Tuning a helical minibinder against a lytic transglycosylase

The starting design is a 75-residue minibinder that lays two helices and their connecting loop against the catalytic lytic transglycosylase of Alkaliphilus metalliredigens. All structures and binding outcomes here are predictions, with no affinity measurements behind them.

Target sequence: MKAFTTGILLRYSMVAAIILWAVMREESHYRPDVFSIAGAQGLMQIMPATGEDIANRLRVSYTNADMLNPEKNIRFGTFYLGSMLNMFSGDLDKALAAYNGGPGNVRKWSGTSIGSTPEGFPTSIAFMETRRYITKVRNTYYTYLWLYED

Starting binder: SREELFEEVMRLIRRAFRRYFEEFVEIERGPSDADRIRRLVRAFGSLVSIFERVESEGERLTPDELRELIEELRR

Predicted structure:
Amino acid sequence: MKAFTTGILLRYSMVAAIILWAVMREESHYRPDVFSIAGAQGLMQIMPATGEDIANRLRVSYTNADMLNPEKNIRFGTFYLGSMLNMFSGDLDKALAAYNGGPGNVRKWSGTSIGSTPEGFPTSIAFMETRRYITKVRNTYYTYLWLYED
Amino acid sequence: SREELFEEVMRLIRRAFRRYFEEFVEIERGPSDADRIRRLVRAFGSLVSIFERVESEGERLTPDELRELIEELRR
Repeated sequence: MKAFTTGILLRYSMVAAIILWAVMREESHYRPDVFSIAGAQGLMQIMPATGEDIANRLRVSYTNADMLNPEKNIRFGTFYLGSMLNMFSGDLDKALAAYNGGPGNVRKWSGTSIGSTPEGFPTSIAFMETRRYITKVRNTYYTYLWLYED
Repeated sequence: SREELFEEVMRLIRRAFRRYFEEFVEIERGPSDADRIRRLVRAFGSLVSIFERVESEGERLTPDELRELIEELRR
């Protein structure tokens, strides 16, 4: 599996869009008003603490109600996913794992002998939910890419 | 024939997917437009629902059902 770099993602804006909509499908099924039990909000399931951090980094105002606005939610989710891609040198599996399971956990998993290789990283993920998440998002991404290319 | 109708459904689905991704990138390059994004999200969700039905029912879709999907996709 090939890692995504920041430069590659910027050059392939259609690929970036397909990735975002694949994440959005898994997070909310395109429903802008969903809440998880843990309090994640909207289309890209932004946790309140994550939303506050993103707002500080973007230097914009933030209230919990803002994440019900589809445009603001997608902007925040795009920023967060982009941050994860940058952090992990464009590696999509790691970025998706970090989006769902947290970047600290991804650093731990990728530091193991098994997890230090692209083919080994998915099996190094301790959270079953995160492992399933990567698989589902990746499958949706390739499905949408296949639909788009033709 | 059923096969021809199925191919038309898939062609319309693919055309709509391409159109929506292109529209999203266009919106991203332009000024903020919350209503346009809201409409796009709704349209995309509806299209995905159709596609998932076609995936799950495949060969079981009748010609009448396929004609109905074609009419829906052409709106």

The binder's first helix runs from the target's C-terminal residues, around Trp146 and Tyr148, toward target Met14. The loop hydrogen-bonds to target Glu71, and the second helix returns across target Pro70 and Tyr30. Both helices touch target Trp21. Each variant is made from, and compared with, the best design so far, called the parent sequence.

1. The variant p.Arg18Tyr/p.Phe51Val changes an arginine that hydrogen-bonds to the backbone of target Tyr148 and Asp150, and a phenylalanine resting on target Thr143 and Leu147. It is predicted to bind far more weakly. No reliable bound arrangement emerges, and neither substitution can be blamed alone.

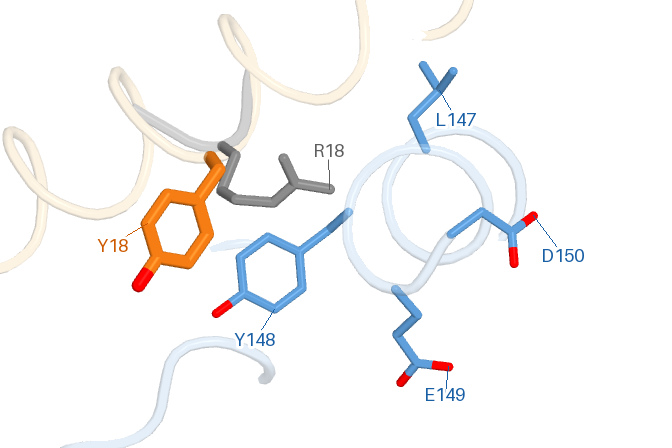
Binder p.Arg18Tyr near target Leu147, Tyr148 and Asp150, with the old side chain gray, the new one orange and target residues blue. In every panel, a dashed line is a polar contact in that particular model; the discussion ignores those that don't recur across predictions.

2. In p.Phe44Leu, the binder gives up a ring touching target Trp21, Tyr30 and Tyr144. Predicted binding is much weaker. Leucine misses Tyr144, and binder Leu40 loses touch with target Trp21, though these losses alone may not explain so large a drop.

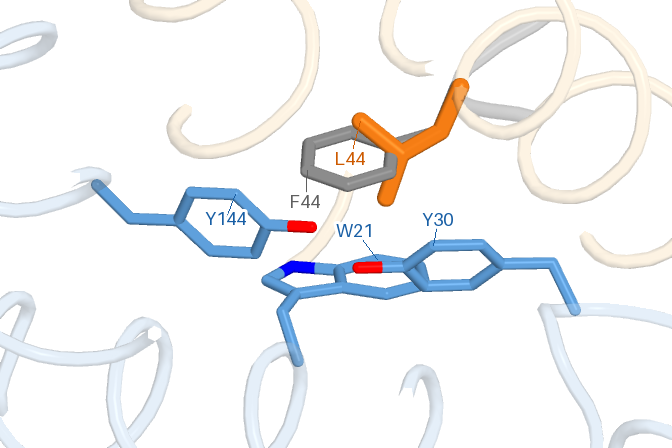
Binder p.Phe44Leu with target Trp21, Tyr30 and Tyr144.

3. Next, p.Arg14Lys replaces an arginine lying against target Trp146, Leu147 and Asp150. The variant is predicted to bind about as tightly as the parent sequence. Lysine keeps the positive charge and the Trp146 and Leu147 contacts, which may be enough.

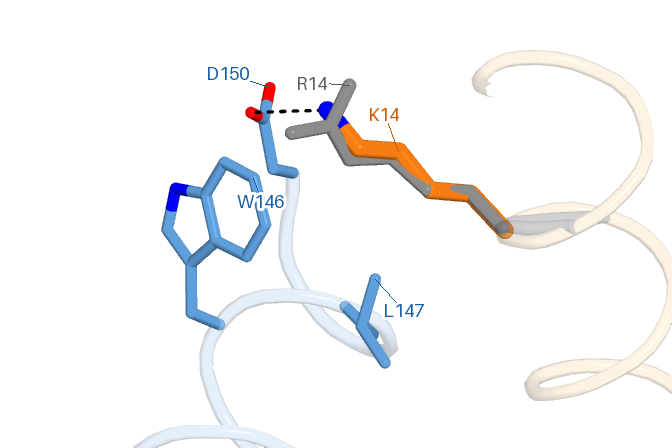
Binder p.Arg14Lys with target Trp146, Leu147 and Asp150.

4. The pair p.Glu28Met/p.Ala34Val alters a glutamate with no lasting target contact and an alanine that touches target Glu71 and hydrogen-bonds to it through the backbone. This variant is predicted to bind more tightly and becomes the parent sequence. Met28 reaches target Tyr12, Glu71, Ile74 and Arg75, with a backbone hydrogen bond to Arg75. Val34 keeps its backbone bond and meets target Asn69 and Pro70, while binder Phe24 and Arg29 pick up target Tyr12. Burying more nonpolar surface probably helps, but the two contributions cannot be separated.

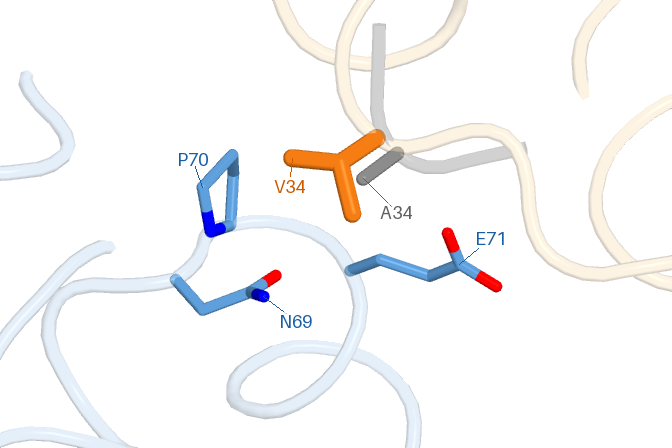
Binder p.Ala34Val with target Asn69, Pro70 and Glu71.

5. With p.Ile37Leu, a side chain against target Pro70, Glu71 and Ile74 moves its branch point. Predicted affinity hardly changes. Leucine covers the same residues, which apparently suffices despite shifts in the surrounding hydrogen bonds.

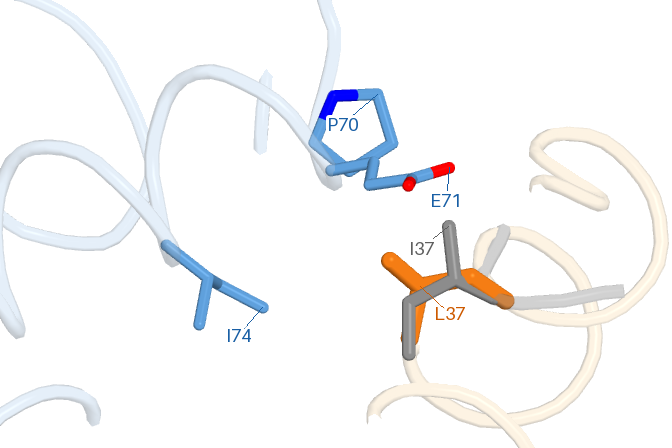
Binder p.Ile37Leu with target Pro70, Glu71 and Ile74.

6. The substitution p.Leu40Ile reshapes a side chain that leans on target Trp21. Binding is predicted to stay about level. Isoleucine only grazes the tryptophan and binder Ile37 loses target Ile74, suggesting that neither contact needs to be close.

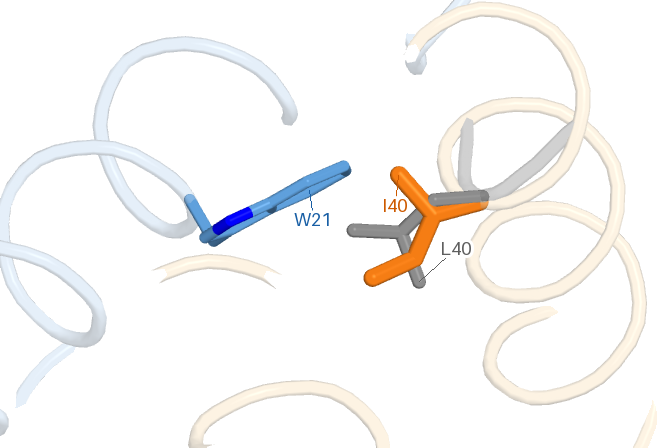
Binder p.Leu40Ile with target Trp21.

7. In p.Phe21Thr, a small polar residue replaces a ring lying among target Ala17, Ile18, Trp21, Tyr144 and Tyr148. The result is predicted to bind more tightly, and Thr21 is carried forward. Threonine still touches Tyr148 and now hydrogen-bonds to target Trp21, whose indole NH suits a hydroxyl partner. Some neighboring contacts disappear, but binder Phe17 gains target Tyr148 and binder Phe24 gains target Met24. The new bond, or extra room for these rings to settle, may outweigh the lost bulk.

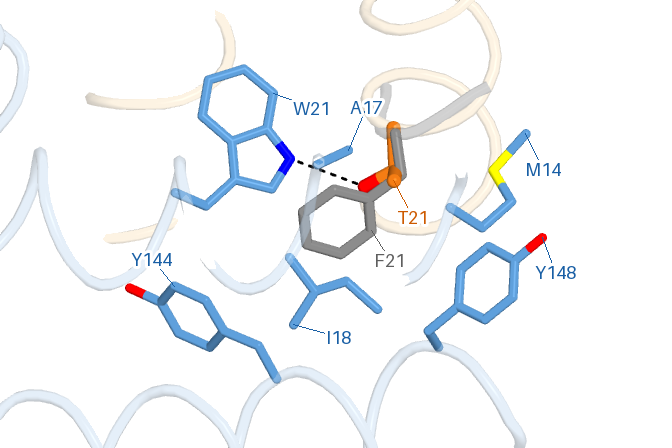
Binder p.Phe21Thr with target Ala17, Ile18, Trp21, Tyr144 and Tyr148.

8. The variant p.Val41Phe enlarges a residue touching target Tyr30 and Leu43. It is predicted to bind much like the parent sequence. The ring adds target Trp21, Met24 and Ile74, but binder Val34 loses target Asn69 and Glu71, so gains and losses may cancel.

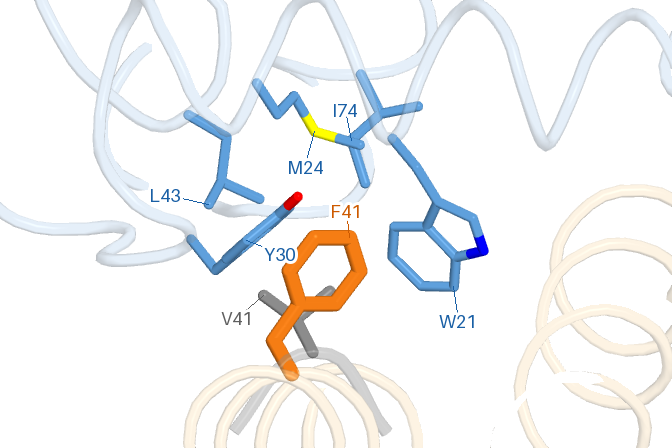
Binder p.Val41Phe with target Trp21, Met24, Tyr30, Leu43 and Ile74.

9. Polar side chains arrive with p.Val41Glu/p.Phe44Gln, where valine meets target Tyr30 and Leu43 and phenylalanine meets target Trp21, Tyr30 and Tyr144. This variant is predicted to bind more weakly. Glu41 retains only Leu43, and Gln44 loses Tyr144. Stripping water from polar groups on this largely nonpolar patch is a plausible cost, though either substitution could be responsible.

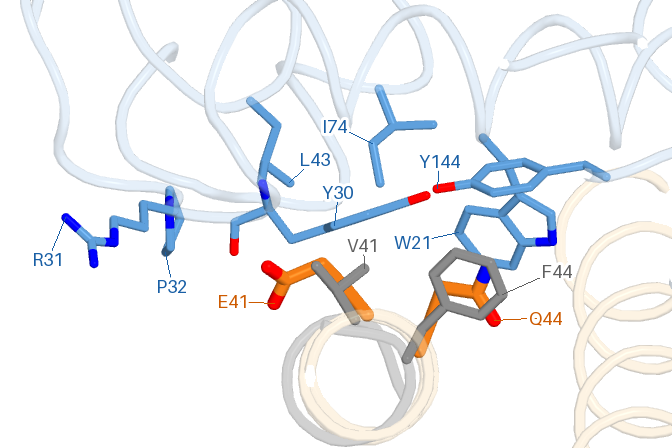
Binder p.Val41Glu/p.Phe44Gln with target Trp21, Tyr30, Leu43 and Tyr144.

10. The pair p.Phe17Glu/p.Phe51Leu replaces one ring against target Tyr144, Leu147 and Tyr148 and another against target Thr143 and Leu147. Far weaker binding is predicted, and the binder cannot be placed with confidence. A carboxylate may be poorly suited to the surface around Leu147, but the change at binder position 51 could also matter.

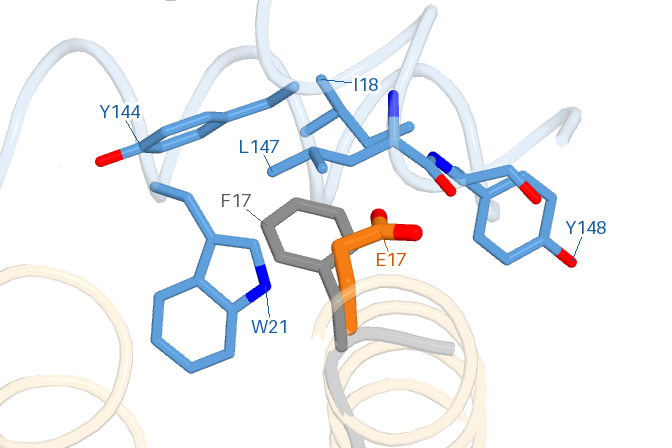
Binder p.Phe17Glu, overlaid on the parent sequence's pose, with target Tyr144, Leu147 and Tyr148.

11. In p.Phe44Met, a flexible chain replaces the ring on target Trp21, Tyr30 and Tyr144. Predicted affinity is essentially unchanged. Methionine keeps Trp21 and Tyr30, just as leucine does, so losing Tyr144 cannot by itself explain the leucine result.

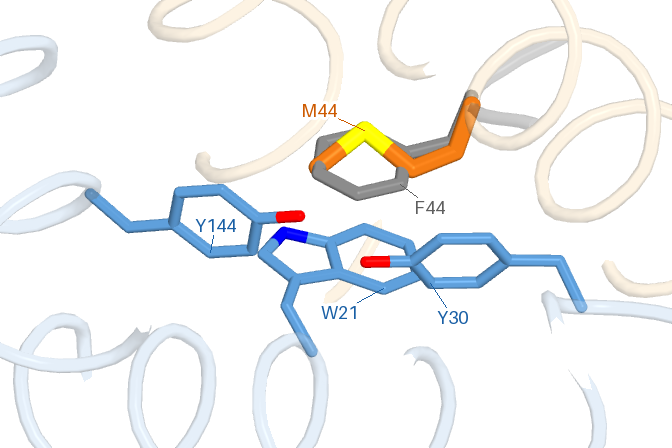
Binder p.Phe44Met with target Trp21, Tyr30 and Tyr144.

12. The substitution p.Glu22Asp shortens an acidic side chain beside target Met14. It makes little difference to predicted binding. Aspartate instead touches and hydrogen-bonds to target Tyr148, a gain perhaps offset as binder Val25 loses target Met14 and binder Val34 loses its bond to target Glu71.

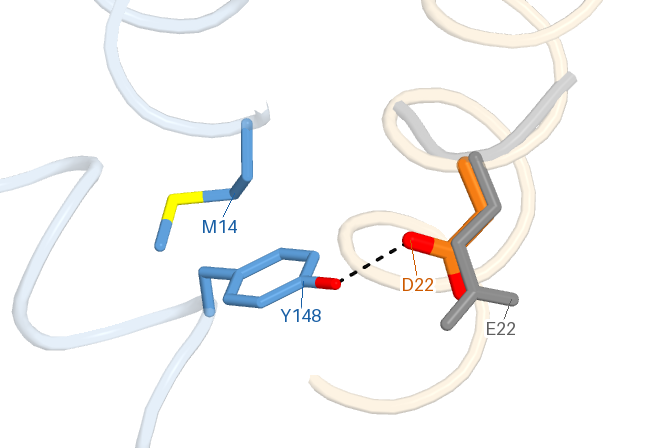
Binder p.Glu22Asp with target Met14 and Tyr148.

13. With p.Ile37Tyr, a ring takes the place of the isoleucine on target Pro70, Glu71 and Ile74. The variant is predicted to bind about equally well. Tyrosine leaves Pro70 and hydrogen-bonds to target Arg75, while binder Met28 exchanges target Ile74 and Arg75 for Ala17 and Leu20. This looks like an even trade.

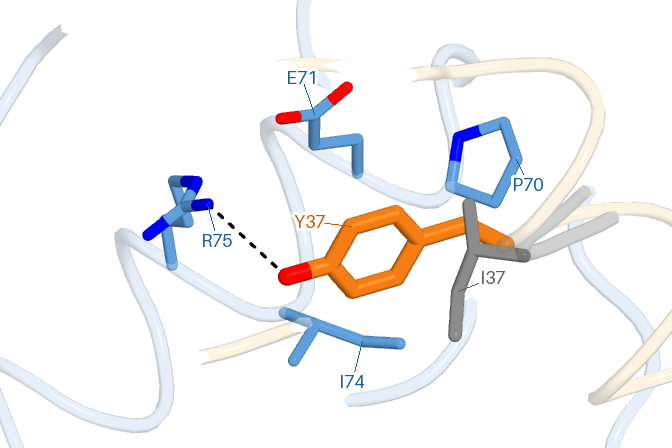
Binder p.Ile37Tyr with target Pro70, Glu71, Ile74 and Arg75.

14. Next, p.Val34Leu lengthens the residue that meets target Asn69, Pro70 and Glu71. Computed affinity holds roughly steady. Leucine loses Glu71, including the backbone hydrogen bond, but covering Asn69 and Pro70 may be sufficient here.

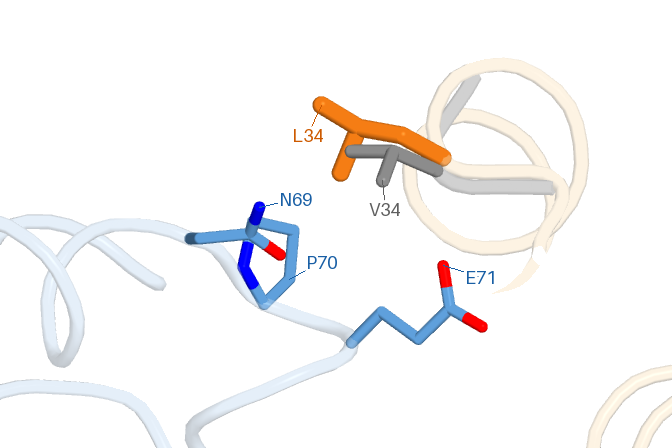
Binder p.Val34Leu with target Asn69, Pro70 and Glu71.

15. The variant p.Phe17Leu/p.Arg38His changes the ring on target Tyr144, Leu147 and Tyr148 and an arginine against target Pro70. It is predicted to bind about as tightly as before. Leu17 preserves the ring's contacts, and His38 touches target Pro32 as well as Pro70. At least in this pairing, a nonpolar side chain at binder position 17 seems not to need a ring.

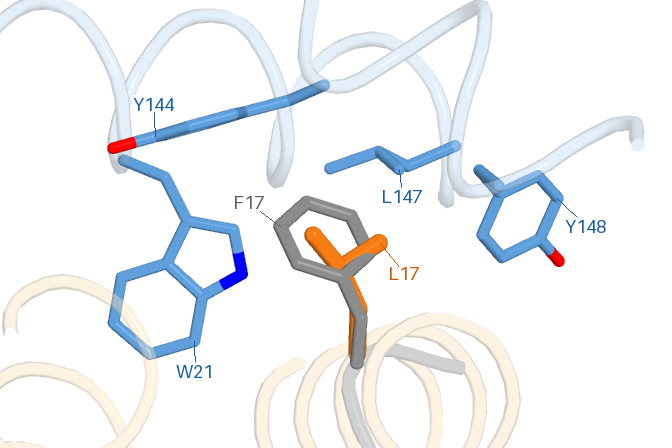
Binder p.Phe17Leu with target Trp21, Tyr144, Leu147 and Tyr148.

16. In p.Arg14Lys/p.Ser32Gly, the outgoing arginine touches target Trp146 and Asp150 and hydrogen-bonds to the Trp146 backbone, while the serine hydrogen-bonds to target Glu71. Predicted binding is much the same. Lys14 forms a salt bridge with Asp150, and Gly32 only brushes target Glu71 and Arg75. That bridge and a new backbone bond from binder Gly30 to target Arg75 may compensate for the lost bonds.

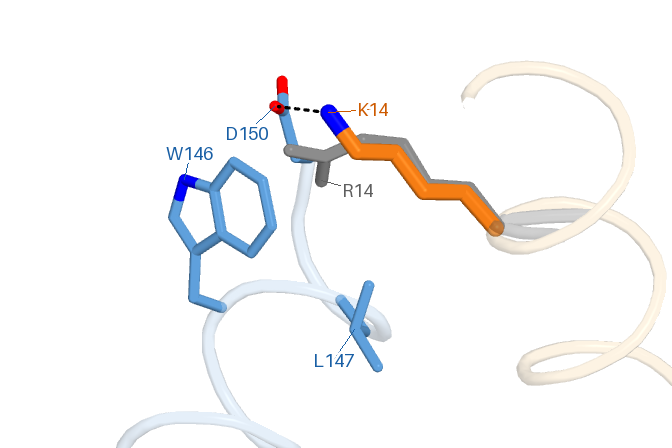
Binder p.Arg14Lys with target Trp146, Leu147 and Asp150.

17. The substitution p.Leu40Trp puts an indole where leucine touches target Trp21. This variant is predicted to bind much more weakly. Trp40 still contacts that tryptophan, but binder Thr21 loses its hydrogen bond to it, and binder Phe24 and Met28 lose target Met24 and Tyr12, respectively. The added bulk probably disturbs the seating of the first helix.

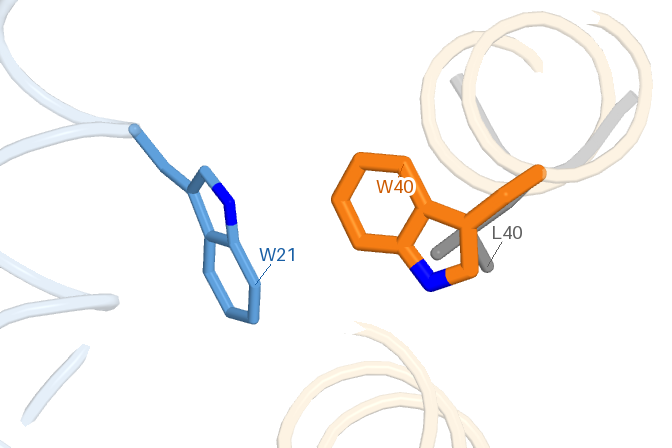
Binder p.Leu40Trp with target Trp21.

18. With p.Phe44Ile, a branched chain replaces the ring on target Trp21, Tyr30 and Tyr144. No appreciable change in binding is predicted. Isoleucine keeps Trp21 and Tyr30, and binder Val48 picks up target Tyr144. Its own contacts do not explain why it fares better than leucine, which is tested in an earlier parent sequence.

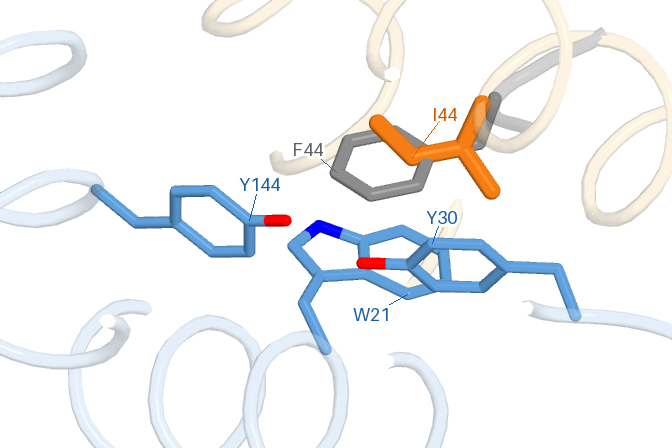
Binder p.Phe44Ile with target Trp21, Tyr30 and Tyr144.

19. The variant p.Glu22Phe swaps the acid beside target Met14 for an aromatic ring. It is predicted to bind on a par with the parent sequence. Phenylalanine also touches only Met14, suggesting that charge matters little here.

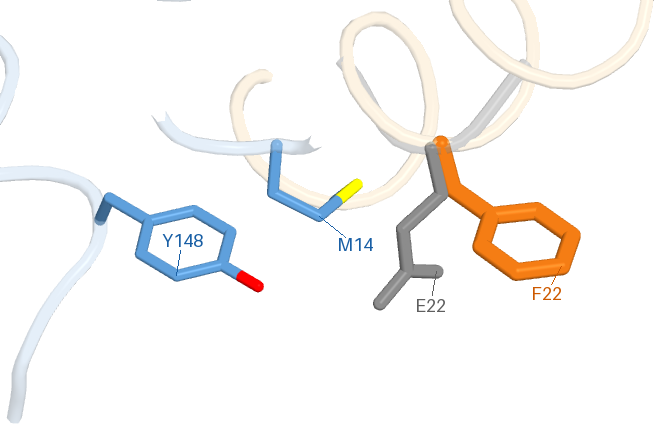
Binder p.Glu22Phe with target Met14 and Tyr148.

The best design overall is variant 7, which carries p.Phe21Thr/p.Glu28Met/p.Ala34Val. It is predicted to bind far more tightly than the starting design, and its interface is modelled with confidence.

Final binder: SREELFEEVMRLIRRAFRRYTEEFVEIMRGPSDVDRIRRLVRAFGSLVSIFERVESEGERLTPDELRELIEELRR

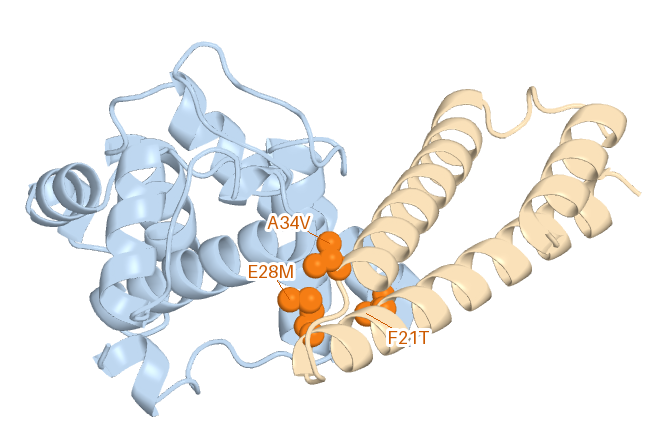
The final complex, with the target pale blue, the binder pale orange and side chains that differ from the start as orange spheres.

The predictions favor a mostly nonpolar binder face with carefully sized residues around target Trp21. At binder position 21, a small threonine that hydrogen-bonds to the tryptophan is preferred to phenylalanine, while binder Phe24 supplies broad contact nearby. Near the loop, binder Met28 and Val34 together extend the interface over target Tyr12 and the stretch from Asn69 to Arg75.

Toward the target's C-terminus, the favored designs keep phenylalanine or leucine at binder position 17, along with Arg18 and Phe51, although the evidence comes only from paired substitutions. Facing target Tyr30, binder position 41 accepts valine or phenylalanine, and position 44 accepts phenylalanine, methionine or isoleucine. Leucine or isoleucine suits position 40, and positions 14, 22 and 37 tolerate the alternatives tried without a clear gain.

The predictions argue against tryptophan at binder position 40, making positions 41 and 44 polar together, and the tested pairings that replace Phe51 along with Phe17 or Arg18. Leucine at position 44 is also disfavored, at least in the starting design.